# Nanobody mutations against a carrier domain-containing protein

A lysine ends the target sequence, and the starting nanobody gathers aromatic, polar and acidic side chains around it. The target is a carrier domain-containing protein from the Terrabacteria group, possibly a single domain of it. All structures and binding effects described here come from computational prediction, not measurement.

Target sequence: MTTINEDVFKIVAQVAKKKSEDLNLETRLAEDLMLKSMSKIELAALLENKFNITISNFEIRLPKNIKEIIELVQSKIK

Starting nanobody: DVQLVESGGGLVQAGGSLGLSCAASGTIGNILGVGWYRQAPGKQREMVATSNSSGNTGYADSAKGRFTISRDNAKNTVYLQMNSLKPEDTAVYYCNYYIIIGRRDTVDYWGQGTQVTVSS

In silico complex, binder last:
Amino acid sequence: MTTINEDVFKIVAQVAKKKSEDLNLETRLAEDLMLKSMSKIELAALLENKFNITISNFEIRLPKNIKEIIELVQSKIK
Amino acid sequence: DVQLVESGGGLVQAGGSLGLSCAASGTIGNILGVGWYRQAPGKQREMVATSNSSGNTGYADSAKGRFTISRDNAKNTVYLQMNSLKPEDTAVYYCNYYIIIGRRDTVDYWGQGTQVTVSS
């Protein structure tokens, strides 16, 4: 059994080609992970599939760090 | 720990207005997001309005244009102004604080709920 946070860290790590354990809530998508627009589209798709939610291209571009991605996912689930 | 105190619920005629507030007390870590959720009898809890730490807000379609979330960070209080109320808005309304508690960990705090009843 995994938590929402653990699942988000694993997905972000997969997209960024990093180890999940090296990430934290303050990790920045652009500055720390160098994620670009195409990677954010992939990120949205993986999150949608994992959590059975809908994330628009506008919504995925707003988060700047992992905590904001987690908040976005949580807001659509709870 | 954090304790949430909701207020402002009650009985109101259709077309009326109510303001809900939710004051958080105790030692609060970094707030990642706040929100209002509601549950009508026999239905699943649904999001009504959210506000995150970046200032972005979200509203359910049923609330858009009628409800406004706001927050006073100095008072650790979140508000929901509800205008043009309809009988279908009748529900128990819950406030939610979503808090960072560690490098990778977060927690939800929920109020006990406040009843809103809108009569026709």

Numbering is sequential along each chain and follows no antibody scheme. The lysine is target K78, met by binder Y37, N96, D108 and W110. CDR1 and CDR2 lie against the target helix carrying K67, E68 and E71, while CDR3 reaches target N5, F9, Q74 and the loop around L25. Each design is compared with the parent sequence, meaning the best one so far, and all mutations are in the binder.

1. G33L is predicted to weaken binding. The CDR1 glycine has no stable contact, and leucine only grazes target S75. Binder S53 gains a hydrogen bond to target E71, while binder Y98 gains one to target N5 and stops packing against E71. These mixed changes do not clearly explain the result, and the mutation is dropped.

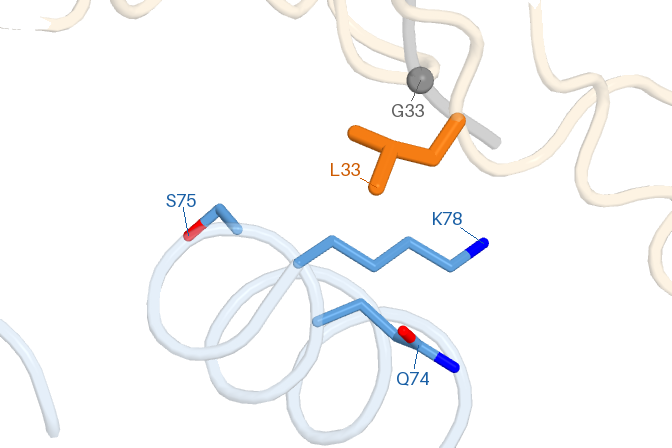
G33L near target Q74, S75 and K78, with the old side chain in gray, the new one in orange and target residues in blue. In every panel, a dashed line is a polar contact in that particular model; the discussion ignores those that don't recur across predictions.

2. N96Y/R103I/R104M is predicted to bind far worse. In the parent sequence, binder N96 hydrogen-bonds to target K78, and R103 rests on target N24 and pairs backbones with L25. Binder R104 lies against target F9 and N24 and hydrogen-bonds to N5 and the backbone of S20 and L23. The mutant cannot be placed reliably on the target. Disruption of this CDR3 network is a plausible cause, though no single mutation can be blamed.

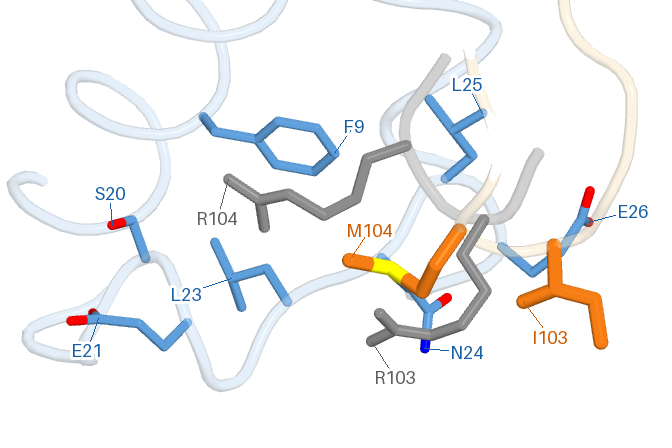
R104M and R103I with target F9, S20, E21 and L23 through E26.

3. S54R leaves predicted binding about the same. The CDR2 serine hydrogen-bonds to target E68, whereas arginine packs against it and forms a salt bridge. Its positive charge also comes close to target K64, which may cancel the benefit. Target E71 gains a backbone hydrogen bond with binder S53 but loses its packing with binder Y98. The parent sequence stays.

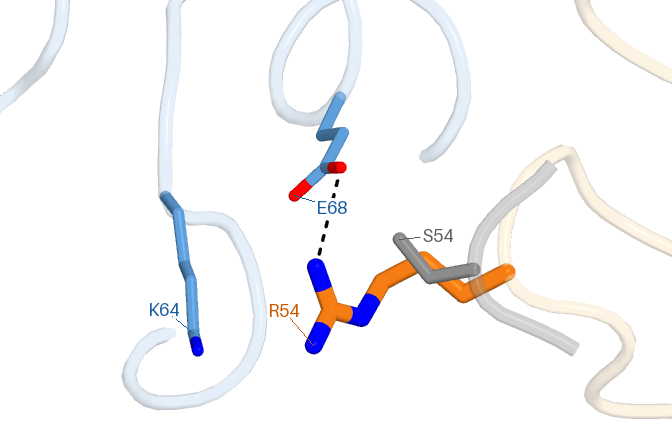
S54R with target K64 and E68.

4. With L32Y/I100R/G102S, the modelled interaction gets much weaker. Beforehand, binder L32 in CDR1 leans on target K67 and E71, while in CDR3, I100 packs against target L25 and G102 brushes it. No dependable complex emerges for the mutant. Extra bulk at 32 or a charge facing the target leucine could be responsible, but the effects cannot be separated.

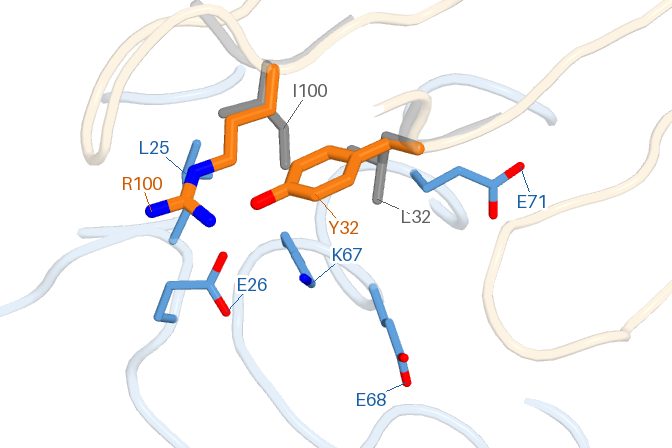
L32Y and I100R, laid onto the parent's pose, with target L25, E26, K67, E68 and E71.

5. G33L/N52F/S54R is predicted to strengthen binding. Where glycine made no lasting contact, binder L33 packs against target E71, Q74 and S75 and forms a backbone hydrogen bond with E71. In CDR2, N52 touched only target E71, and F52 covers S75 too. Binder R54 replaces serine's hydrogen bond to target E68 with a salt bridge, lies along K64 and bonds to the backbone of L62. Binder S53 also gains hydrogen bonds to target E71 as binder Y98 loses contact with it. Neither G33L nor S54R helps alone, so the phenylalanine may help seat the leucine on the helix, although N52F is not tested separately. This becomes the parent sequence.

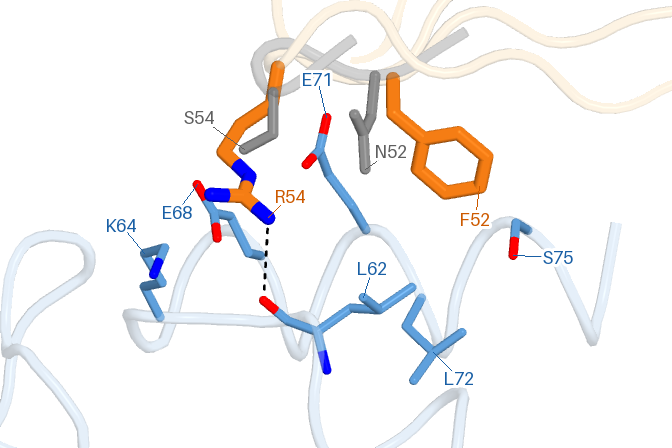
S54R and N52F with target L62, K64, E68, E71, L72 and S75.

6. N30S/T106S/V107T is predicted to bind better. Binder positions 30 in CDR1 and 107 in CDR3 have no persistent target contact before or after. Binder S106 keeps threonine's hydrogen bond to target N5 but gives up packing with L25, and binder D108 now packs against target K78. The contacts offer no clear reason for the gain. All three mutations are carried forward.

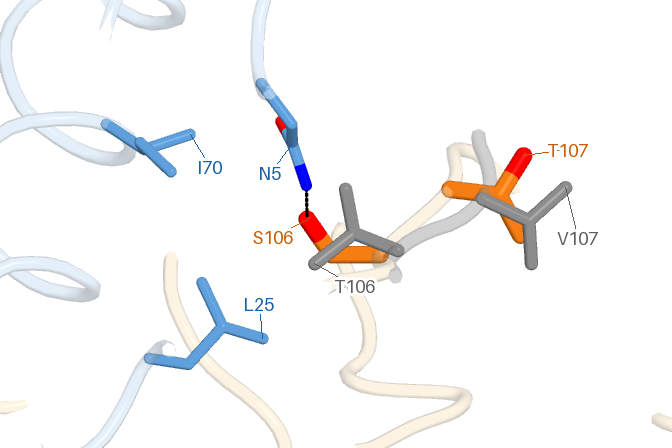
T106S and V107T with target N5, L25 and I70.

7. F52H weakens the modelled interaction. Histidine still lies against target E71 but no longer covers S75, and binder L33 loses its backbone hydrogen bond to E71. The smaller, more polar ring probably supports this patch less well, so phenylalanine stays.

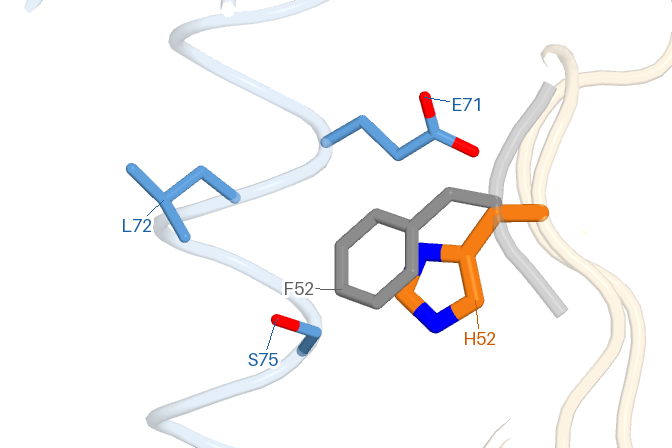
F52H with target E71, L72 and S75.

8. Y98W/R103Y/R104Y is predicted to weaken binding greatly. In the parent's CDR3, Y98 hydrogen-bonds to target N5 and Q74 and packs against I70 and Q74, while the arginines hold the target loop around N24. The mutant has no trustworthy binding pose, so its contacts are unknown. Tyrosine is unlikely to reproduce the bonds from binder R104 to the target backbone, but either other mutation may contribute.

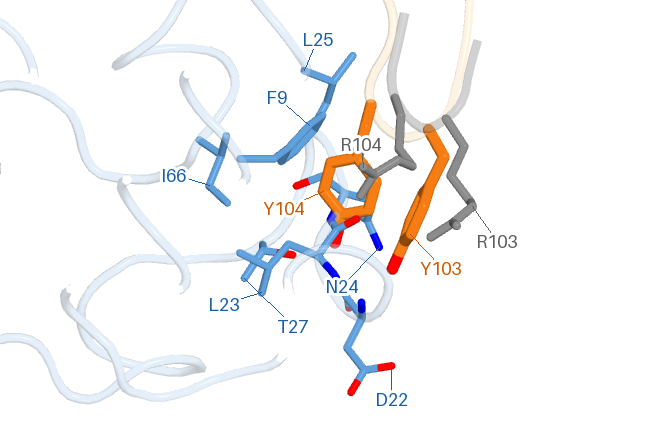
R104Y and R103Y, laid onto the parent's pose, with target F9, D22 through L25, T27 and I66.

9. Y98L makes the modelled interaction stronger. Leucine keeps the packing against target Q74, while tyrosine's hydrogen bonds to N5 and Q74 and its contact with I70 disappear. No new contact accounts for the improvement. A compact nonpolar side chain may simply fit more easily, without the cost of stripping water from a hydroxyl. Y98L joins the parent sequence.

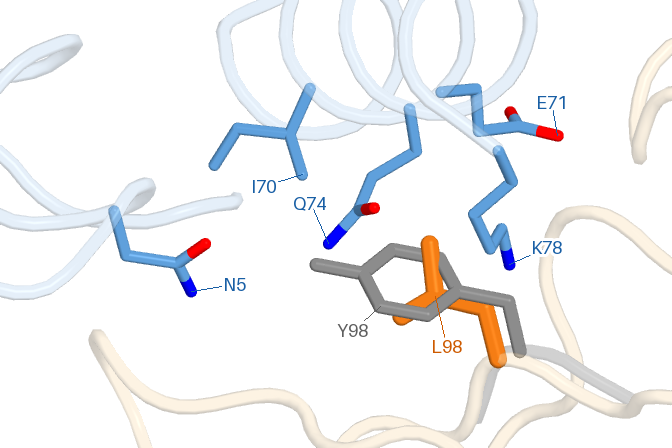
Y98L with target N5, I70, E71, Q74 and K78.

10. R54K/I100K/R104S is predicted to bind much worse. The replaced residues supply the salt bridge to target E68, the packing against L25 and the network around F9, S20 and L23, respectively. The mutant's position on the target is uncertain. Lysine preserves the charge at 54, but it adds one to a nonpolar contact at 100, and serine lacks arginine's reach at 104. Those two are likelier causes, though neither is isolated.

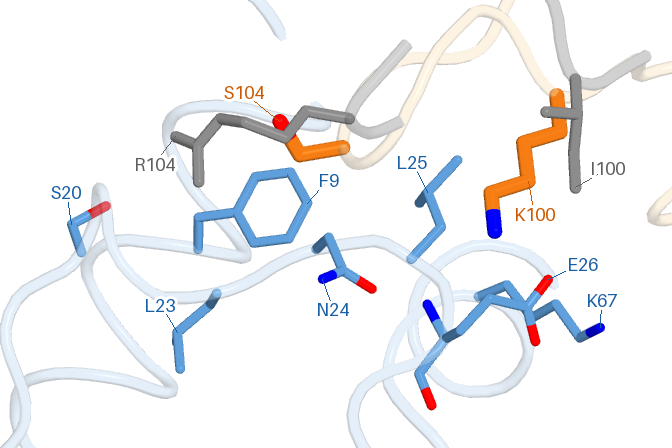
R104S and I100K, laid onto the parent's pose, with target F9, S20, L23 through E26 and K67.

11. L32H/L98Q/I100Y sharply weakens predicted binding. Binder Q98 stays against target Q74 and adds hydrogen bonds to Q74 and K78. Binder Y100 retains target L25 and extends to K67 and E71, and binder T50 picks up target S75. However, H32 loses leucine's hold on target K67 and E71, and binder L33 loses its bond to E71 and its packing with Q74 and S75. The new contacts apparently cannot make up for a loosened CDR1.

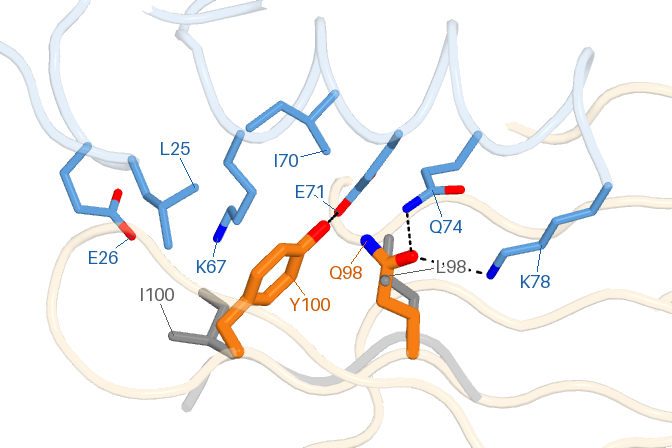
L98Q and I100Y with target L25, E26, K67, I70, E71, Q74 and K78.

12. With L32K, the modelled interaction becomes far weaker. Leucine spans target K67 and E71, but lysine touches only K67, bringing two positive charges together. Binder I100 gains contact with K67, while binder L33 loses its backbone bond to E71. Repulsion probably compounds the loss of leucine's fit.

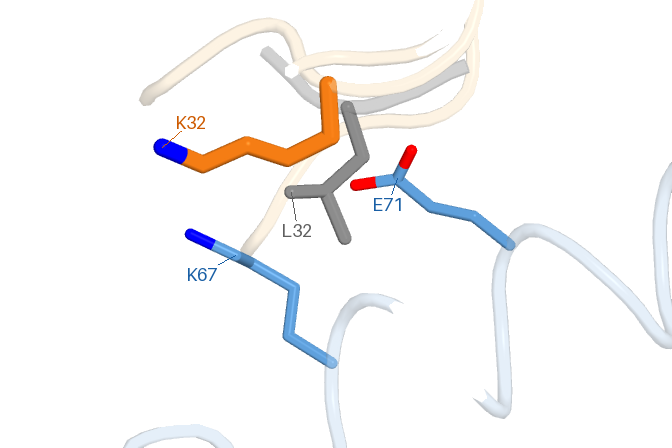
L32K with target K67 and E71.

13. L32P is predicted to bind worse. Proline loses target K67, which binder I100 now touches, and only skims E71. Neighboring binder L33 loses its backbone bond to target E71 and its packing with Q74 and S75. Being nonpolar thus seems insufficient at 32, where leucine's reach or backbone shape may also matter.

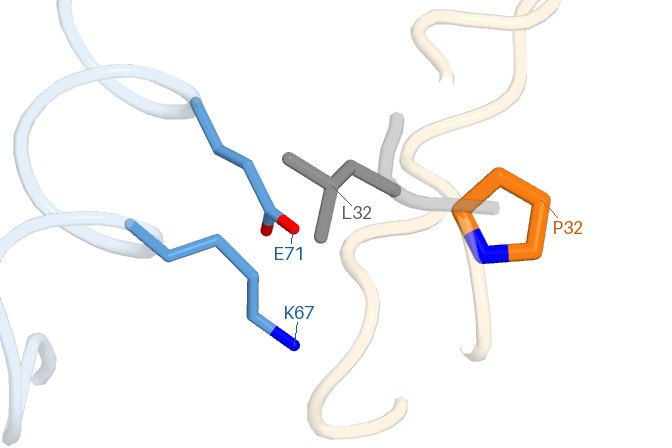
L32P with target K67 and E71.

14. F52N/R54S/R103S is predicted to weaken binding severely. Restored to their starting identities, binder N52 and S54 make only glancing contact with target E71 and E68, giving up the aromatic packing and salt bridge. Binder L33 also disengages from E71. Binder S103 loses target N24 but keeps the backbone pairing with L25. The lost contacts point mainly to CDR2, without proving it responsible.

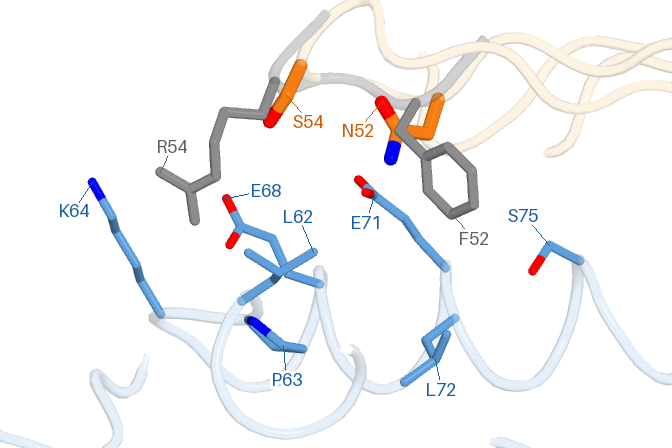
R54S and F52N with target L62, P63, K64, E68, E71, L72 and S75.

15. L98D makes the modelled interaction much weaker. Aspartate trades leucine's packing against target Q74 for a hydrogen bond to it and a salt bridge with K78, while binder L33 loses its backbone bond to target E71. Taking a carboxylate out of water, with binder D108 already paired to K78, may cost more than the new bonds return.

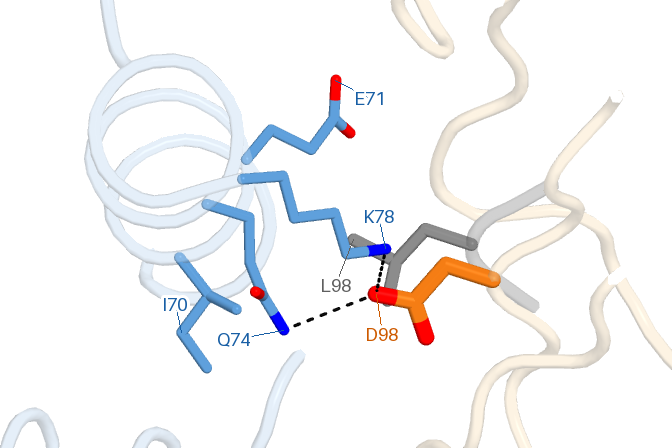
L98D with target I70, E71, Q74 and K78.

16. R103P has essentially no effect on predicted binding. Arginine's packing against target N24 goes, but the backbone hydrogen bond with L25 survives. Proline has no amide hydrogen, so the binder presumably contributes its carbonyl, and the side chain appears to matter little. The parent sequence is retained.

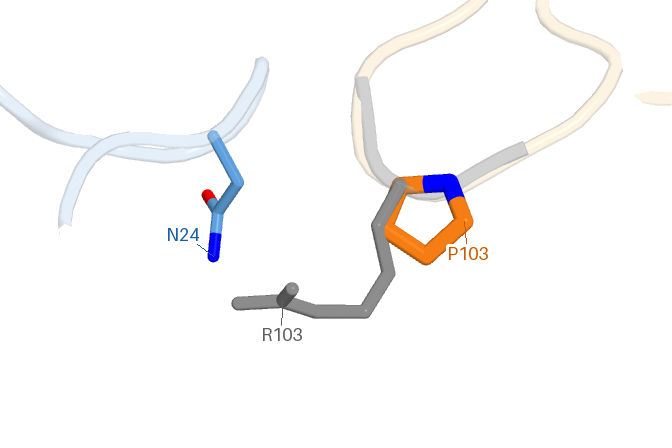
R103P with target N24.

The best sequence overall is design 9, which carries N30S/G33L/N52F/S54R/Y98L/T106S/V107T. It is predicted to bind far better than the starting nanobody, and its interface is modelled with confidence.

Final nanobody: DVQLVESGGGLVQAGGSLGLSCAASGTIGSILLVGWYRQAPGKQREMVATSFSRGNTGYADSAKGRFTISRDNAKNTVYLQMNSLKPEDTAVYYCNYLIIIGRRDSTDYWGQGTQVTVSS

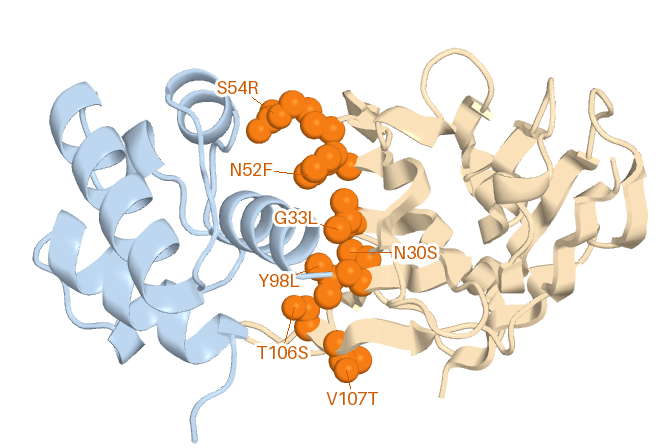
The final complex, with the target in pale blue, the binder in pale orange and side chains that differ from the start as orange spheres.

Against this target, the predictions favor nonpolar side chains along the helix from K67 to S75, despite its polar surface: leucine at binder positions 32, 33 and 98, and phenylalanine at 52. Binder L33 is favored together with F52 and R54, which pairs with target E68, but not on its own. Its backbone hydrogen bond to target E71 is worth preserving, since many designs with weaker predicted binding lose it.

In CDR3, the favored designs keep I100 against target L25, a backbone bond from position 103 to that same leucine, and R104 reaching the backbone of target S20 and L23. The case for I100 and R104 rests on their contacts and on combined mutations only. A small hydroxyl side chain at binder 106 meets target N5, and binder Y37, N96, D108 and W110 surround target K78. The predictions disfavor lysine or proline at binder 32, histidine at 52 and aspartate at 98, and more generally any trade of nonpolar packing on the helix for extra polar bonds.